A three-helix minibinder against the N-terminal domain of a Castellaniella G39P-type helicase inhibitor

The target is the N-terminal domain-containing protein of the replicative helicase inhibitor G39P family from Castellaniella, with this sequence: MTTTAPVPLPLTWATKLIERLHLLYGTRFSQAWEGIDKAQLAQAWAEELAGFTGEELATGLAACKARPWPPTLPEFIVLCRPPIQPEVAFHEAVQGLLARQRGERGAWSHPAIFHAAVAVGAHDMLHATYGQLQARWGRALADILARGSWEPIPDAHQALTAPRKTEAGDREAANALRAIGAGHVLKPGNRDPRDWARRILANPKGRTQAIVEMAKRALEQHQEVVA

The binder is an 87-residue minibinder, and the design from which all the changes below begin reads: SVRMFLRRFHRQAREAEKMSPEAEFDAMQPMMDDLVDYIDEVIKQYEAVPPGSPEGEKLKAEIDTLMANYEKFQQQMDFVQLLILAQ

Modelled complex:
């Protein structure tokens, strides 16, 4: 029954996703799904991509550009949610923990990496090598990934006045925060699909209460999708 | 009429789909403004007629139709933004 299952993608999103793949791959798309109705394909993908976020779908679509052939659904799922390489993730976690000692959030590519680092423990992560922690790190990362959902990475606690550890990494983190614009989930300032709602709420004069409520819902809905 | 508005609206949407994602999004913004303004206008008409009247029931059905189109179009705008981000 649908009450406990993740919600399918909106069919409009799945339809446009399939159309985008058709445009990207041309006749290779047509060959890959020869004899299959595109509306039925979109419906199947909407069901199987239930619970995927727009950011995950954007990641998968961007990855398609490096592939000469259209992905099957299982391949697209992996492109949207690429497997995490444990050694690469370990070193990312060390850099992220060092940033947090300085009071910075850190550059975390996936929340599971943060939570796995917490599970192993910041002290051990920062004072042992990957080789020494390999089994513990691998287990912690696998266990955290198996949860399937993760709490947001919390704001960093105020660090004691630690000197900056990597200037290049710190500059990249600072630049990324400025580019994001004070913590917005989507890239701020360019092409906001809810701009109409913001404008109505900024000047509701002459609008029905129903439209004002519609604008409020649109902004609440946007925050949920992006978060 | 609602029927004529939606016919033009859907034709505009189909033409916008032929553009680049950025151009499509930029075309969709004024289309959303027009749709929201039209919905607001029809709601005002609905509020001006007696509750339960035949005119009110017709207007309510038209509002329901326009709201369904709004929800679909909003989802489409969200997806076009996703395409822009995926570049």

The site on the target is built from several separate stretches of chain. One part is a mostly hydrophobic groove between helices, lined by Trp13, Leu17, Gly54, Leu57, Ala58 and Leu61, with Lys16 and Arg20 at its edge. The other part is formed by the loop from Arg191 to Arg194, the helix carrying Trp196, Arg199 and Ile200, and a second loop and helix running from Gly206 to Met214. The site is therefore greasy in its hollows and strongly basic around them. The binder meets it mainly with its second and third helices. Helix 2 lies along the arginine-rich part, where Asp26, Asp33, Asp37 and Asp40 form salt bridges with target arginines and Phe25, Met32, Val36 and Ile43 supply hydrophobic contact. Helix 3 reaches the groove with Phe79 and Leu82. In what follows, structures and changes in binding alike are computed, not measured in the laboratory. Each design is compared with the template, meaning the best design up to that point.

The first design is D40Q + Q75F + V80D + Q81W. In the template, Asp40 on helix 2 forms a salt bridge with the target's Arg207 and hydrogen bonds with Thr208, and also touches Ile211. On helix 3, Gln75 contacts Thr12 and hydrogen-bonds through its backbone to Trp13, Val80 sits at the margin near Lys16, and Gln81 hydrogen-bonds to the backbone of Arg191 and rests on Pro193. Predicted affinity stays about level, and the template is kept. Gln40 loses the salt bridge but hydrogen-bonds to the backbones of Gly206 and Thr208. Phe75 has only marginal contact with Lys16, Asp80 has no lasting contact, and Trp81 covers Pro193 and His222. The binder also shifts on the target, with helix 1 finding new contacts around Ala176 to Ala182, so losses and gains may offset each other, and no single replacement can be judged.

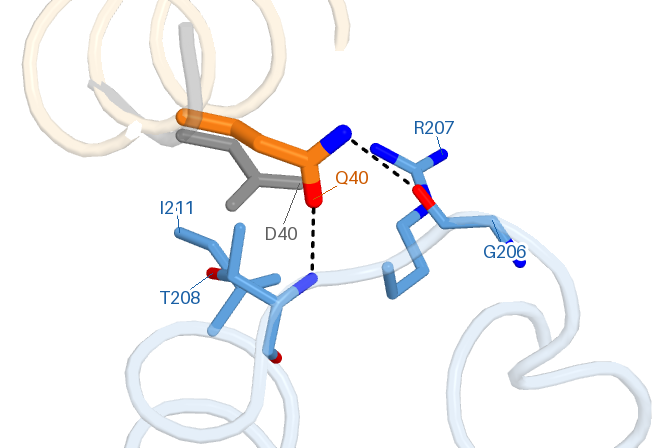
Close-up of D40Q, with the old binder laid onto the new pose and the target's Gly206, Arg207, Thr208 and Ile211 drawn. Only one of the repeated predictions is pictured each time, with dashes for its possible hydrogen bonds; the text counts only contacts that most of the models share.

The next design makes one replacement at the same place, D40W, exchanging the small acid beside Arg207 and Thr208 for a large aromatic residue. It is expected to be a far weaker binder, and the template stands. The prediction no longer gives a dependable placement of the binder, so there are no new contacts to read. The likely reason is bulk: glutamine also lacks the charge, yet it was accommodated here, in company with other changes.

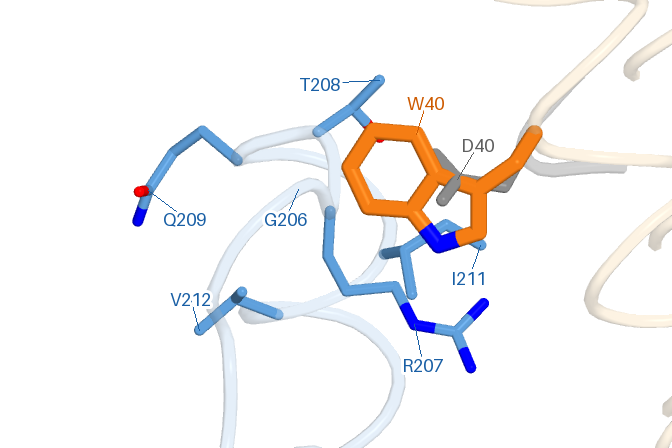
Close-up of D40W, with the variant laid onto the earlier design's pose and the target's Gly206, Arg207, Thr208, Gln209, Ile211 and Val212 drawn.

D40W returns in E24V + D40W + K44H + M77L. In the template, Glu24 forms a salt bridge with the target's Lys16, Lys44 hydrogen-bonds to the backbone of Gly206 and touches Thr208, and Met77 on helix 3 lies against Pro193. This design too is expected to bind far more weakly, and the template is unchanged. Again the binder has no reliable predicted position. Since D40W alone has the same effect, it is enough to account for the result, and the other three replacements remain untested by it.

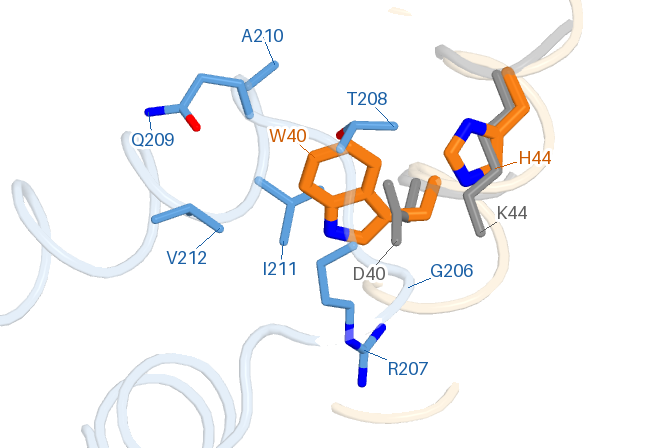
Close-up of D40W and K44H, with the variant laid onto the earlier design's pose and the target's Gly206, Arg207, Thr208, Gln209, Ala210, Ile211 and Val212 drawn.

E47Q changes a residue near the end of helix 2 that only grazes the target's Thr208. Predicted affinity is essentially unchanged, and the template stays. Gln47 grazes Thr208 just as the glutamate did, so a change of charge at this margin appears to matter little.

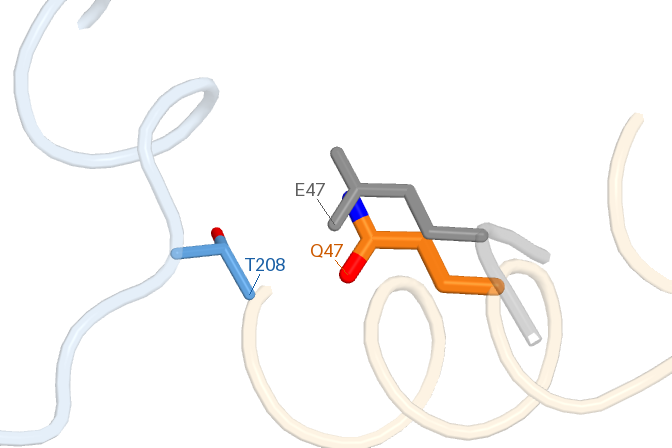
Close-up of E47Q, with the target's Thr208 drawn.

The same replacement appears with three on helix 3 in E47Q + Q75E + Q76E + Q81H. Gln75 touches Thr12 and Trp13 as before, Gln76 lies on Thr12 and Lys16, and Gln81 contacts Arg191 and Pro193. Predicted affinity rises, and this design becomes the template. Glu75 keeps its hydrogen bonds to Thr12 and Trp13 and adds contact with Pro10, Glu76 rests on Lys16, and His81 keeps the hydrogen bond to the backbone of Arg191 while also touching its side chain. The salt bridge from Glu24 to Lys16 is lost. Because E47Q alone changes nothing, the gain probably comes from helix 3, where an acid beside Lys16 is a plausible contributor, but the three replacements there are not separated.

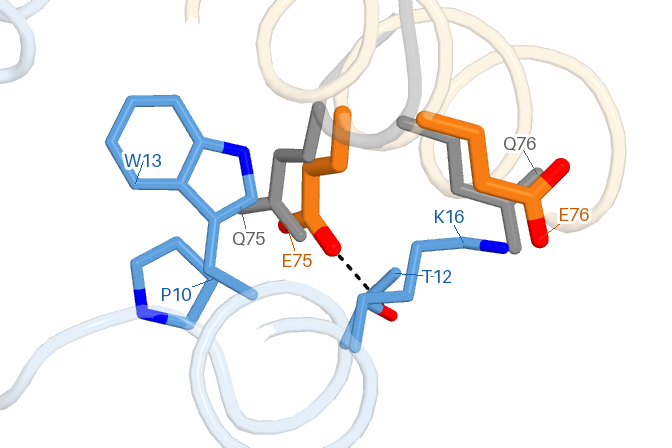
Close-up of Q75E and Q76E, with the target's Pro10, Thr12, Trp13 and Lys16 drawn.

Next comes D33Q + Y70F + L82M + Q87E. Asp33 forms a salt bridge with the target's Arg199, Tyr70 lies against Trp196 and Met214, Leu82 fills the groove between Trp13, Gly54, Leu57 and Ala58, and Gln87 grazes Lys65 at the end of the chain. The design is predicted to bind about as well as the template, which is kept. Gln33 gives up the salt bridge and touches Trp196 instead, Phe70 keeps both of its neighbors, Met82 reaches Leu61 as well as the old groove residues, and Glu87 remains marginal. Most of the hydrophobic contact survives, which may be why the lost salt bridge is tolerated.

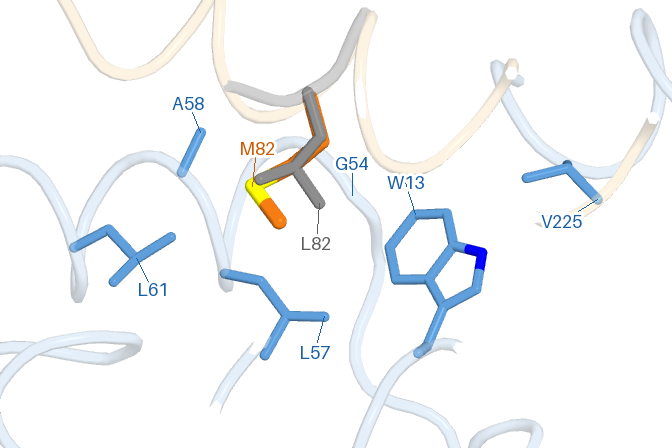
Close-up of L82M, with the target's Trp13, Gly54, Leu57, Ala58, Leu61 and Val225 drawn.

K44E reverses the charge of the helix 2 residue that hydrogen-bonds to the backbone of Gly206 and touches Thr208. Predicted affinity holds roughly steady, and the template remains. Glu44 loses the hydrogen bond but still touches Thr208. The target's Arg207 is nearby in sequence, and a basic surrounding may make an acid acceptable here, though no salt bridge forms.

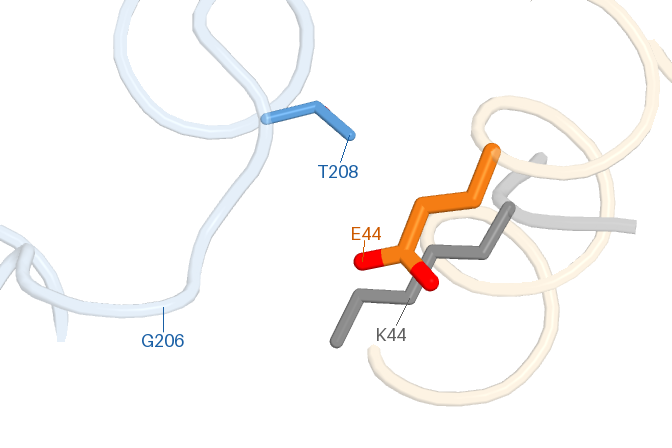
Close-up of K44E, with the target's Gly206 and Thr208 drawn.

F25I replaces the aromatic residue of helix 2 that covers the target's Arg191, Asp192 and Pro193. It is expected to hurt, and the template stays. Ile25 touches only Arg191, and His81 loses its contacts with that same arginine, although Gln29 gains a hydrogen bond to the backbone of Asp192. The smaller side chain, without a ring, probably covers this loop less well.

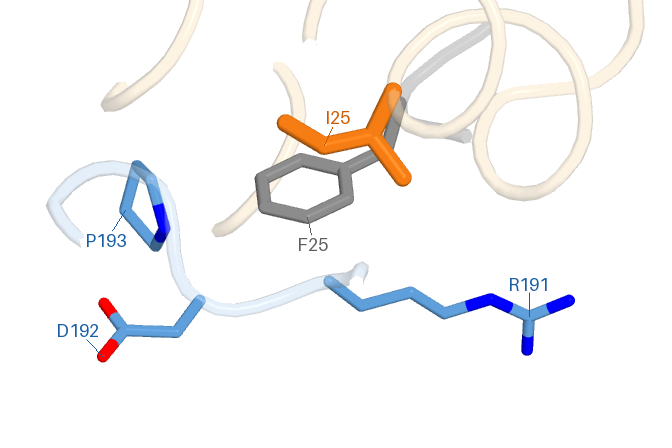
Close-up of F25I, with the target's Arg191, Asp192 and Pro193 drawn.

L82I exchanges one branched hydrophobic residue for another of the same size in the groove formed by the target's Trp13, Gly54, Leu57 and Ala58. It is expected to help, and the design with Ile82 becomes the template. Ile82 touches the same four residues as Leu82, so the contacts do not explain the gain. A better fit of the differently branched side chain is possible but not shown.

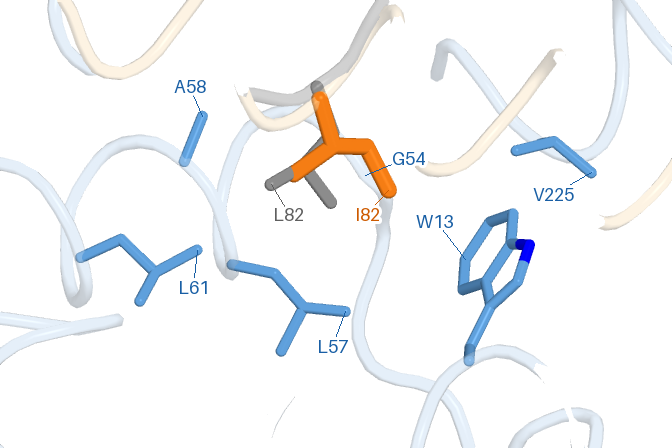
Close-up of L82I, with the target's Trp13, Gly54, Leu57, Ala58, Leu61 and Val225 drawn.

F25V + D26E + I43G + M77R returns to Phe25 and adds three positions. Asp26 forms a salt bridge with the target's Arg191, Ile43 sits on Thr208, Ala210 and Ile211, and Met77 lies against Pro193. Predicted affinity falls, and the template is retained. Val25, Glu26 and Arg77 have no lasting contact with the target, and Gly43 only grazes Thr208 and Ala210. The loss of hydrophobic surface at several points is the likely cause. The result at position 25 agrees with F25I, but the shares of the four replacements cannot be told apart.

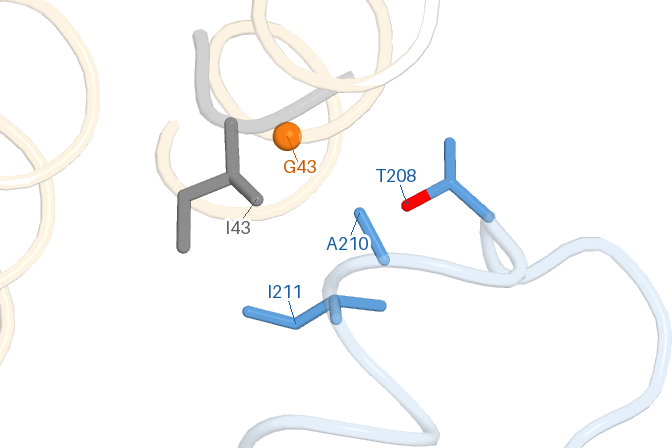
Close-up of I43G, with the target's Thr208, Ala210 and Ile211 drawn.

E22A trims a helix 2 glutamate that lies against the target's Arg191. The design is predicted to be level with the template, which does not change. Ala22 barely reaches Arg191. Glu22 forms no salt bridge in the template, so little seems to be lost with its charge.

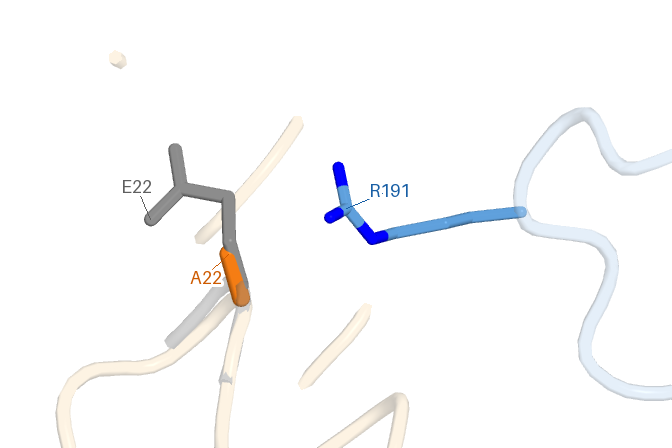
Close-up of E22A, with the target's Arg191 drawn.

I43S + F79A + H81W + I82V changes four contact residues together. Ile43 and His81 sit as already described, Phe79 covers the target's Trp13, Lys16 and Leu17, and Ile82 fills the groove. This is expected to be a weaker binder, and the template stands. Ser43 keeps only Thr208, Ala79 loses Leu17, and Val82 still touches all four groove residues. Trp81 gains contact with His222, Val225 and Val226, which evidently does not make up the difference. Three of the four side chains become smaller or more polar, so reduced hydrophobic contact is a reasonable explanation for the whole set.

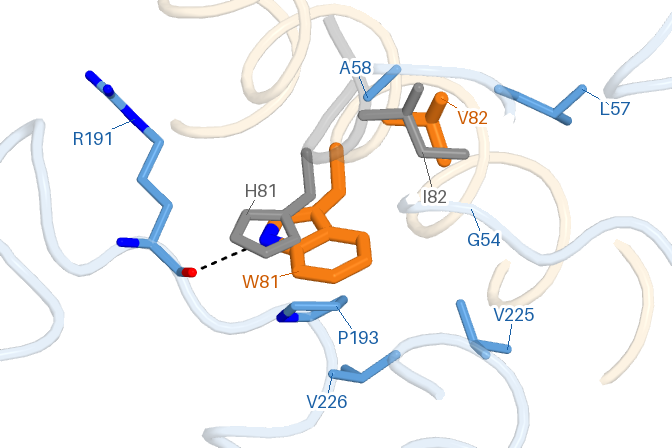
Close-up of I82V and H81W, with the target's Gly54, Leu57, Ala58, Arg191, Pro193, Val225 and Val226 drawn.

E75T replaces the glutamate that touches the target's Pro10 and hydrogen-bonds to Thr12, while its backbone hydrogen-bonds to Trp13. Predicted affinity barely moves, and the template is kept. Thr75 still touches Pro10 and Thr12 and keeps the backbone hydrogen bond, but the side chain's hydrogen bond to Thr12 is gone, as is a salt bridge between the binder's Glu17 and Lys16. The retained contacts may be sufficient, and a negative charge at position 75 does not seem essential.

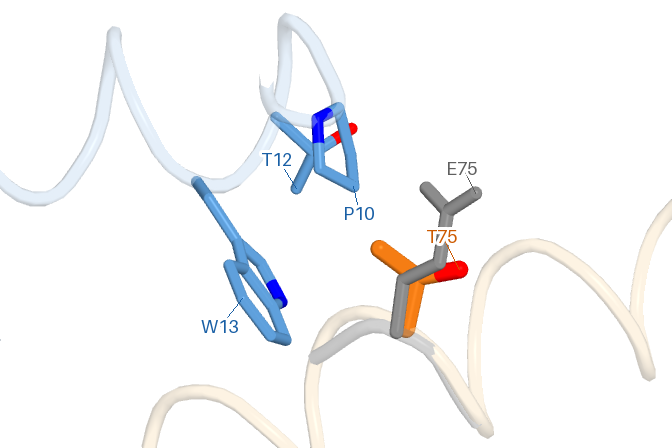
Close-up of E75T, with the target's Pro10, Thr12 and Trp13 drawn.

H10R + E76K + F79D + I82F alters helix 1 at His10, which has no lasting contact, and helix 3 at Glu76 beside the target's Lys16, at Phe79 and at Ile82. Predicted affinity falls, and the template remains. The binder moves to a different placement in which none of the four new residues holds a steady contact with the target. Lys76 would face Lys16 with like charge, and Asp79 puts a charge where an aromatic ring lay on Trp13 and Leu17. Either could disfavor the original placement, but the replacements are not tested singly.

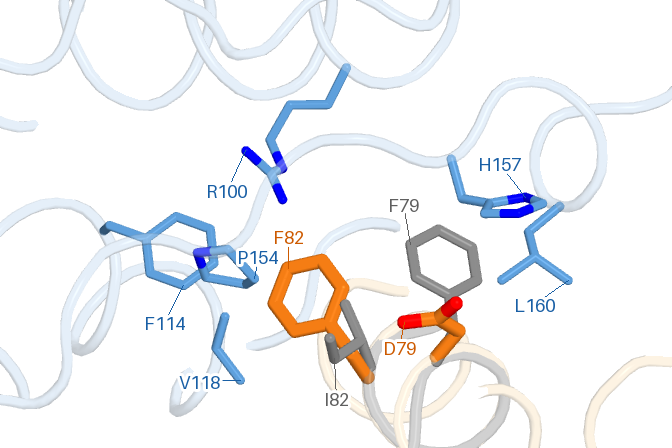
Close-up of I82F and F79D, with the old binder laid onto the new pose and the target's Arg100, Phe114, Val118, Pro154, His157 and Leu160 drawn.

M32L + Q74M + E75D + I82L works on both helices. Met32 lies against the target's Trp196, and Gln74 hydrogen-bonds to the backbone of Pro193 and to Arg194 and Trp196. Glu75 and Ile82 are as before, and I82L restores the earlier leucine. The design is expected to be a far weaker binder, and the template holds. Leu32 and Leu82 keep their neighbors, but Met74 retains only contact with Arg194, and Asp75 barely reaches the target. Methionine's side chain cannot replace glutamine's hydrogen bonds, which probably contributes, though the size of the drop is not assigned to any one replacement.

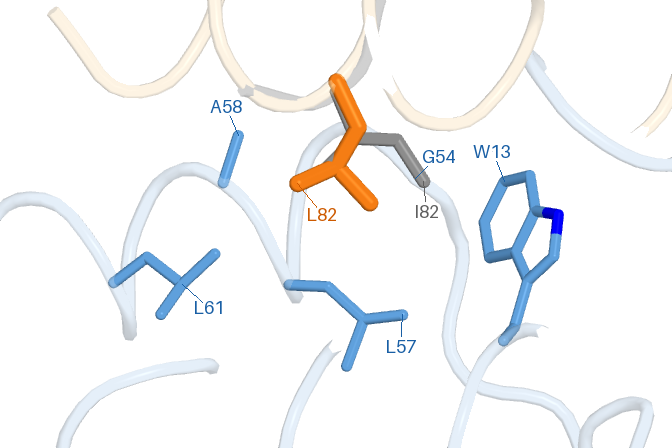
Close-up of I82L, with the target's Trp13, Gly54, Leu57, Ala58 and Leu61 drawn.

V36I enlarges a helix 2 residue that lies among the target's Trp196, Ile211 and Met214. The design is predicted to match the template, which is unchanged. Ile36 keeps Trp196 and Ile211 but loses Met214. The side chain remains hydrophobic and similar in size, which fits the small effect.

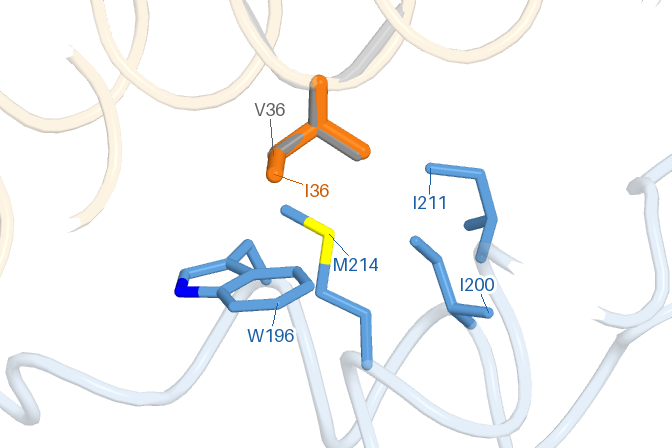
Close-up of V36I, with the target's Trp196, Ile200, Ile211 and Met214 drawn.

The best design overall is therefore the one that carries E47Q + Q75E + Q76E + Q81H + L82I, and it is expected to be a far stronger binder than the starting design: SVRMFLRRFHRQAREAEKMSPEAEFDAMQPMMDDLVDYIDEVIKQYQAVPPGSPEGEKLKAEIDTLMANYEKFQEEMDFVHILILAQ

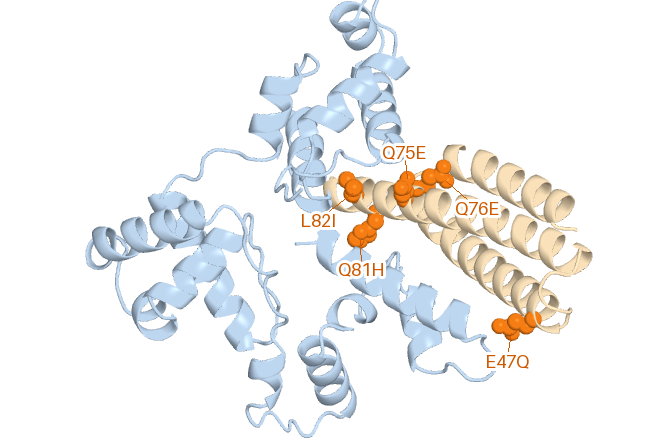
The whole final complex, with the target in pale blue, the binder in pale orange and the side chains that differ from the start as orange spheres.

Taken together, the predictions favor a binder that places hydrophobic side chains in the target's hollows and polar or acidic ones on its basic rim. In the groove around Trp13, Leu57 and Ala58, position 82 favors isoleucine. Leucine gives a weaker design in the direct comparison, methionine is tolerated in company, and valine and phenylalanine appear only in weaker combinations. Phe79 beside it is best left aromatic, since alanine and aspartate both occur in weaker designs, though never alone. Over the loop at Arg191 to Pro193, position 25 needs phenylalanine: isoleucine alone is expected to hurt, and valine points the same way within a group. Ile43, against Ala210 and Ile211, probably needs to stay hydrophobic, with the same reservation about grouped changes.

Among the polar positions, 40 calls for a compact side chain. Aspartate pairs with Arg207, glutamine is tolerated in company, and tryptophan is to be avoided. Gln74 appears worth keeping for its hydrogen bonds around Pro193 to Trp196. Near Lys16, glutamate at position 76 belongs to the improved design and lysine to a weaker one, which suggests an acid without proving it. Position 75 accepts glutamate or threonine. Positions 22, 36, 44 and 47 tolerate the single changes tried there and offer room for other needs. What the predictions most disfavor is bulk at position 40, lost hydrophobic cover at position 25 and, less certainly, charge in the groove.